The target is an SMI1/KNR4 family protein from Flavobacteriaceae.

Target sequence: MPFPLEEKYITETESELNVKFPSEFKNRMIKSNGGELLISGKFEFELYPFFDKSDRKRISRTCNHIGLETKNAREWNGFPENGIAIGADGFGNQLILTHNGNGNLTDELYFTESRDTTSGKNS

Starting nanobody, numbered sequentially along the chain: DVQLVESGGGLVQPGGSLRLSCAASGFVSILRKDGWFRQAPGKEREFIGAIHIRTGSTYYEVSEKGRFTISRDNSKNTLYLQMNSLRPEDTAVYYCAAARGIRDIYDFQYWGQGTLVTVSS

Backbone model:
Amino acid sequence: MPFPLEEKYITETESELNVKFPSEFKNRMIKSNGGELLISGKFEFELYPFFDKSDRKRISRTCNHIGLETKNAREWNGFPENGIAIGADGFGNQLILTHNGNGNLTDELYFTESRDTTSGKNS
Amino acid sequence: DVQLVESGGGLVQPGGSLRLSCAASGFVSILRKDGWFRQAPGKEREFIGAIHIRTGSTYYEVSEKGRFTISRDNSKNTLYLQMNSLRPEDTAVYYCAAARGIRDIYDFQYWGQGTLVTVSS
């Protein structure tokens, strides 16, 4: 169950990643730092939280944060250079926001498949 | 707390079919993902696949050419594994599992006791 988030911790992640998150995404995360996102009634992702340093409990609960997960994802072939990983579905897919080189992330959502998938669901 | 109870295991002939059930009880509202595992004698436990509880989306680690199908009846909090065209190498203890989150494909916190499936003439 995610906690509310102070905006300054979003700003810290924006500085570390040199991006700006869309206002609607920020507003959602301020109210609930993480949680589940259901897309088109068919695809469910669990959002990574922003790293919240406000106390020990928040630090522990947000250790697998957007910043860390994006840095890890960038080590894999096929992850977009201008991408920010914001969630995962546990089936090898990540949910990604992107920008056009200017650092301003758009609301457009992308799915990227994990490179370690050795079996997958049938189409 | 959450309890999982498997049923439906037994002796079946090669080529036969069997449906396993796994009933969840307790604080089931925290569950987001169910999964099936099996462990054959002398082997490591093997992930079969998983289902997202909210959407019904499925994932299968082991391809059995469509022989195994995972489904869930959310009104009964019951997970199913339909196994068709069974072979002797499918002989194993089958375990259901449940998780509070979906991000980690192999991360399950709640486990059933297991049910034995024997495929033999």

All structures and effects on binding described here are computed predictions, not measurements.

## Design 1: position 102

The first mutation is I to L at position 102, in CDR3. The isoleucine lies against the target's E44, F45 and E46, with backbone hydrogen bonds to E46 and G90. The design ranks far better and becomes the template for further mutations.

Leucine keeps both bonds but trades packing against E46 for D89. The binder's K33 now reaches target G90 and F91, while its R103 loses some contacts. Moving the side-chain branch away from the backbone probably lets the loops settle more favorably.

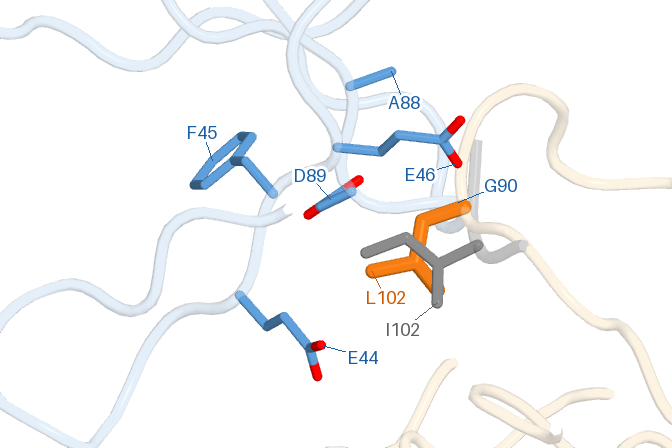
I to L at position 102, with the old side chain gray, the new one orange and target residues, including E44, E46 and D89, blue. Here and below, any dashes link polar atoms that lie close in one sampled model; the discussion ignores those that don't recur across predictions.

## Design 2: positions 59, 102 and 106

This design combines Y to L at position 59, L to N at 102 and Y to F at 106. In CDR2, Y59 rests on target F91; L102 lies against target E44, F45 and D89, and Y106 has no stable partner. It scores far below the template.

No reliable pose emerges. A polar amide may replace leucine's packing poorly, but the three effects cannot be separated.

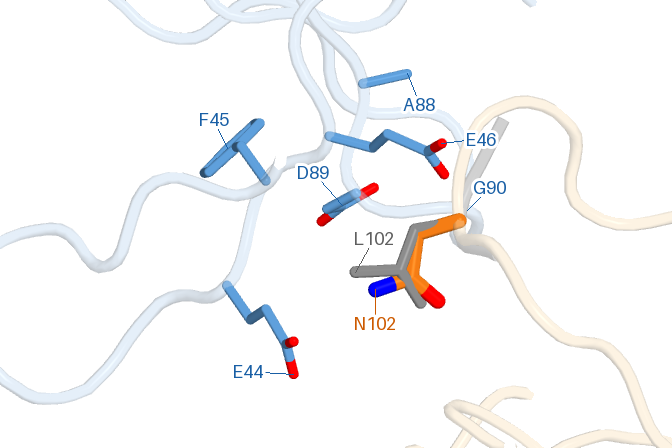
L to N at position 102, beside target E44, F45 and D89.

## Design 3: position 52

Next is H to K at position 52, in CDR2, where histidine touches the target's D89 and F91 and hydrogen bonds to the D89 backbone. The ranking is essentially unchanged, and the template stays.

Lysine keeps those contacts and adds a bond to the target's E44 backbone. The binder's T55 leaves target K42, so gains and losses may cancel.

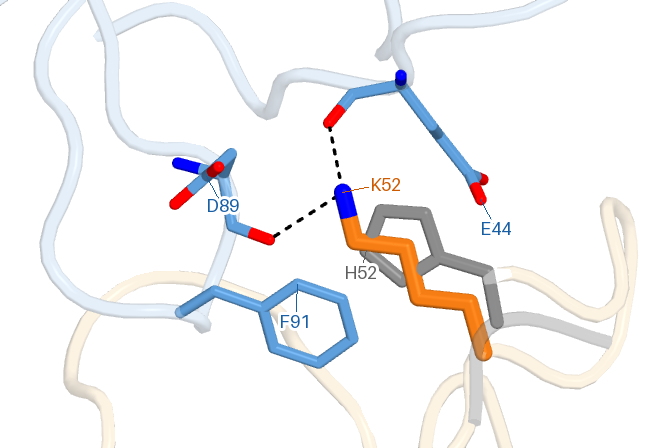
H to K at position 52, with target E44, D89 and F91.

## Design 4: positions 33 and 54

K to H at position 33 accompanies R to H at 54. K33, in CDR1, bonds to the target's G90 backbone and touches F91; R54, in CDR2, lies against target L38 and forms salt bridges with E36 and E44. The pair is expected to reduce affinity sharply.

The binder cannot be placed with confidence. Shorter, mostly neutral histidines plausibly suit this acidic surface less well.

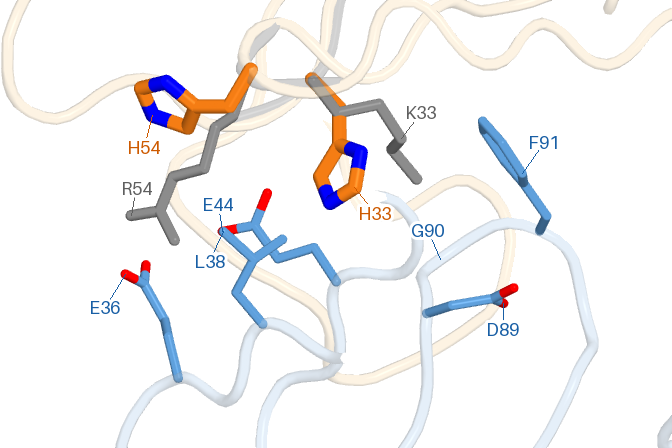
Histidines at positions 33 and 54, overlaid on the template's pose near target E36, E44, G90 and F91.

## Design 5: positions 32, 52 and 104

The mutations are R to K at position 32, H to K at 52 and D to R at 104. On the target, R32 pairs with E36, H52 contacts D89 and F91, and D104 only grazes G90. This design comes out ahead in the prediction and becomes the template.

The pose shifts. K32 keeps the salt bridge, K52 bonds to the backbone of target E44 and D89, and R104 pairs with target E69. Since K52 alone makes little difference, the new salt bridge is an attractive explanation, though it is never tested separately.

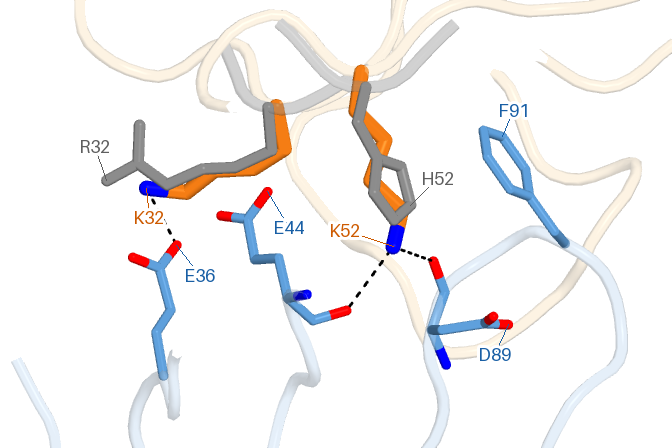
R to K at position 32 and H to K at 52, with target E36, E44, D89 and F91.

## Design 6: position 103

R to E at position 103 replaces a CDR3 arginine that lies along target Y48 and pairs with E46. The design ranks lower.

Glutamate hydrogen bonds to target N64 but puts a negative charge beside E46, probably turning attraction into repulsion.

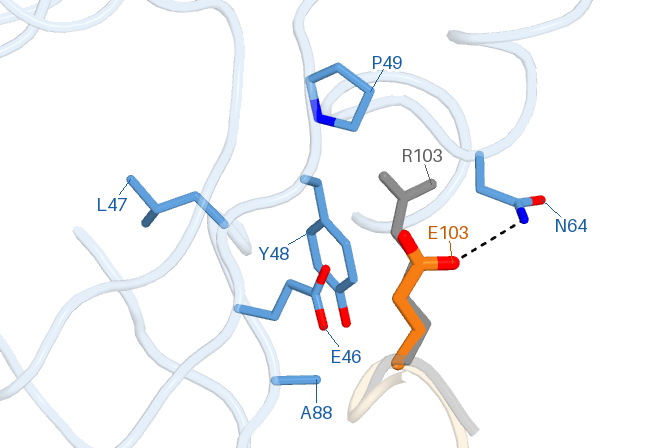
R to E at position 103, near target E46, Y48 and N64.

## Design 7: positions 59 and 102

Here Y to H at position 59 joins L to I at 102. The tyrosine touches target F91, and the leucine target E44, D89 and G90. The result falls far behind in the prediction.

H59 still meets F91, but I102 returns to its original packing and the binder's K33 loses target G90 and F91. This mirrors design 1 and suggests that isoleucine is the main cost.

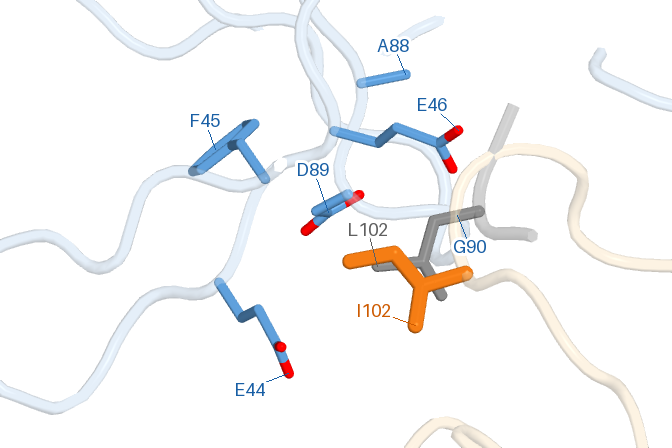
L to I at position 102, among target E44, F45, E46 and G90.

## Design 8: position 54

R to S at position 54 shortens a side chain that lies across the target's L38 and E44. The mutation is expected to reduce affinity.

Serine hydrogen bonds to E44 but gives up the packing. Arginine's reach and positive charge may both matter here.

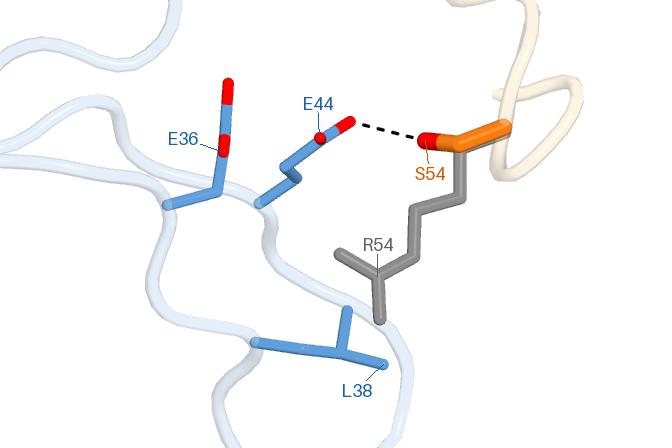
R to S at position 54, with target E36, L38 and E44.

## Design 9: positions 54, 59 and 106

This design carries R to M at position 54, Y to D at 59 and Y to L at 106. On the target, R54 covers L38 and E44, Y59 meets F91, and Y106 brushes R115. It ranks worse than the template.

M54 and D59 keep the same partners, and L106 touches target N122, so the contacts do not explain the drop. A more negative net charge may contribute.

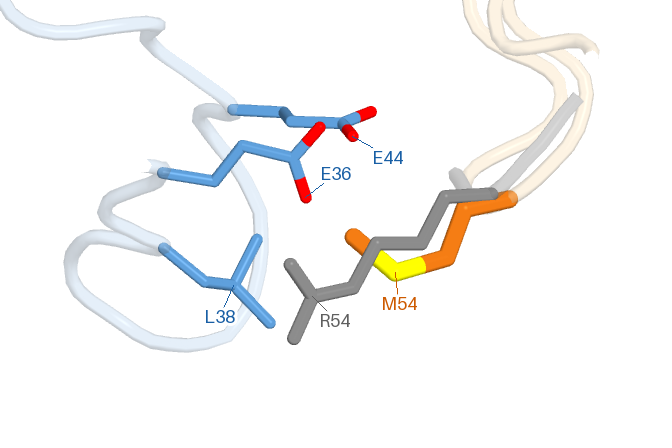
R to M at position 54, beside target L38 and E44.

## Design 10: positions 32 and 33

In CDR1, K to M at position 32 comes with K to T at 33. The first lysine pairs with target E36, and the second contacts target G90 and F91. The design ranks far lower.

There is no dependable pose to inspect, but removing two positive charges from an acidic interface is a likely cause.

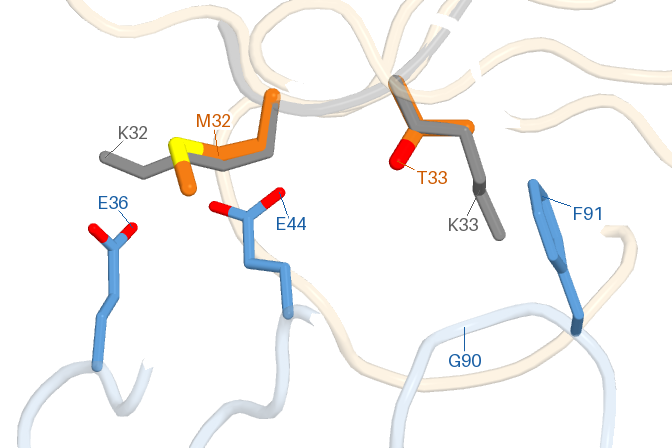
K to M at position 32 and K to T at 33, overlaid on the template's pose near target E36, G90 and F91.

## Design 11: positions 101 and 103

G to S at position 101 is combined with R to Y at 103. The glycine scarcely meets target E46, while the arginine pairs with it and rests on target Y48. This design scores above the template and replaces it.

S101 remains marginal. Y103 gives up the salt bridge but spreads over target E46, Y48 and N64 and bonds to the L47 backbone; the binder's K32 and L102 also settle against E46. The ring probably fills this site better, although serine could help by shaping the loop.

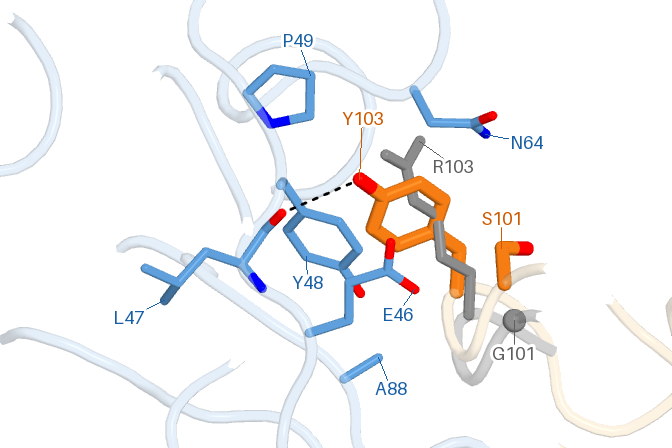
G to S at position 101 and R to Y at 103, with target E46, L47, Y48 and N64.

## Design 12: positions 32 and 102

The mutations are K to R at position 32 and L to I at 102. K32 now bridges target E36 and E46, and L102 sits among target E44, E46, D89 and G90. Together they are expected to reduce affinity greatly.

R32 pairs only with E36, and the binder's K33 loses its packing on target G90 and F91. Once again isoleucine coincides with a less engaged K33, suggesting that the two loops are coupled.

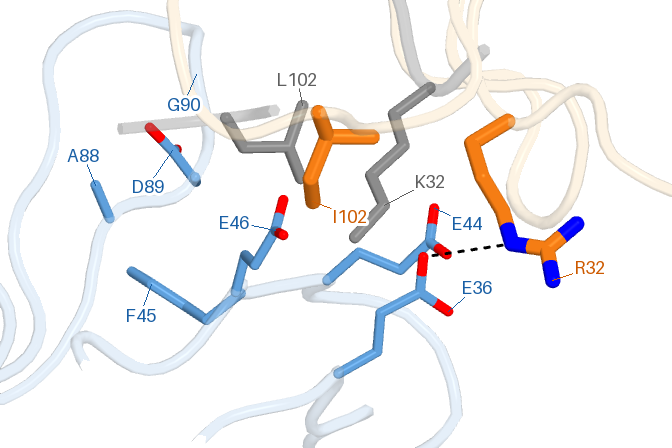
K to R at position 32 and L to I at 102, with target E36, E44, E46 and G90.

## Design 13: positions 32, 55 and 103

K to N at position 32, T to R at 55 and Y to M at 103 come together. On the target, K32 pairs with E36 and E46, T55 touches E44, and Y103 contacts E46, L47, Y48 and N64. The design ranks far worse.

N32 hardly reaches E36, and M103 loses L47 and N64. These losses presumably outweigh R55's added packing on target L38.

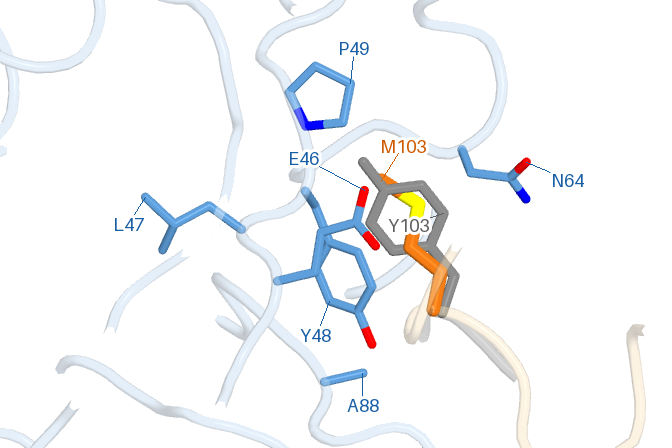
Y to M at position 103, near target E46, L47, Y48 and N64.

## Design 14: positions 103 and 105

Y to M at position 103 is now paired with I to W at 105. The tyrosine spans target E46 to Y48 and N64, and the isoleucine rests on target F91 and G92. The combination comes out behind in the prediction.

Tryptophan adds contacts with target G90 and R115. Methionine reaches target P49 but again loses L47 and N64, which may matter more than the added surface.

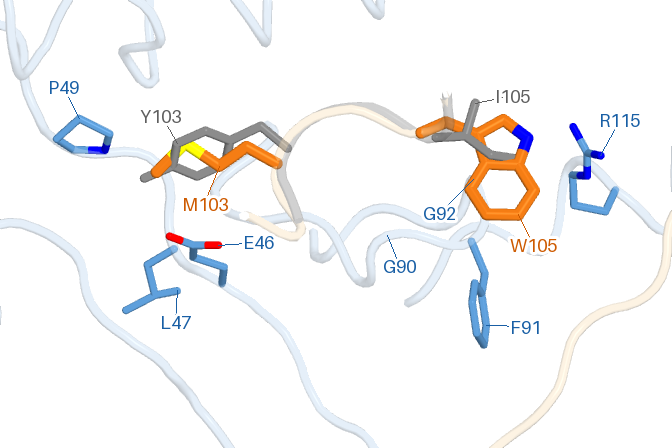
Y to M at position 103 and I to W at 105, with target E46, P49, F91 and R115.

## Design 15: positions 54 and 103

R to Q at position 54 accompanies Y to E at 103. The arginine covers target L38 and E44, and the tyrosine target E46, Y48 and N64. This design scores far below the template.

Q54 retains only E44, while E103 bonds to N64 but sits close to E46. The penalties suggested by designs 6 and 8 probably combine.

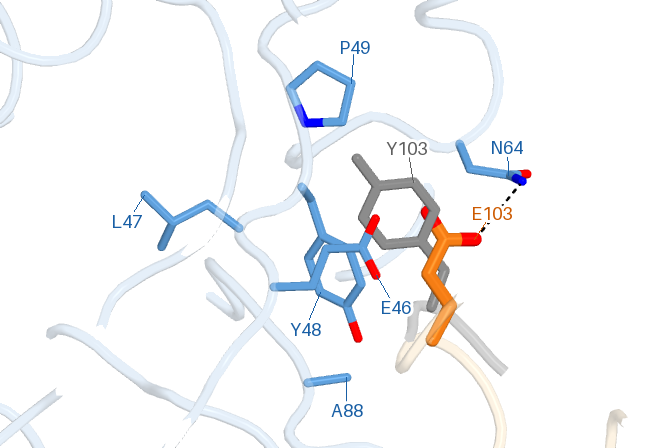
Y to E at position 103, beside target E46, Y48 and N64.

## What the predictions favor

Design 11 is the best overall, ranking far above the start. It carries K32, K52, S101, L102, Y103 and R104.

Final sequence: DVQLVESGGGLVQPGGSLRLSCAASGFVSILKKDGWFRQAPGKEREFIGAIKIRTGSTYYEVSEKGRFTISRDNSKNTLYLQMNSLRPEDTAVYYCAAARSLYRIYDFQYWGQGTLVTVSS

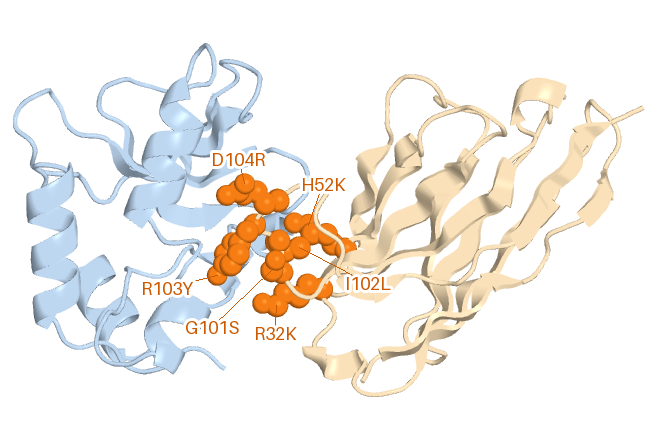
The final complex, with the target pale blue, the binder pale orange and side chains that differ from the start as orange spheres.

The predictions favor a closely packed CDR3 surrounded by long, positive side chains. The clearest preference is leucine at binder position 102, against target E44, E46, D89 and G90. Beside it, tyrosine at 103 offers both a ring and a hydrogen bond, while the binder's K33, Y59 and I105 gather around target F91.

Around this core, the binder's K32 pairs with target E36 and E46, R54 lies over target L38 and E44, and R104 reaches target E69. Of these three, only R54 is tested alone. Position 52 accepts histidine or lysine.

The predictions argue against isoleucine at 102, glutamate at 103 and serine at 54. On the weaker evidence of combined mutations, they also disfavor methionine at 103 and removing the positive charges at 32 and 33.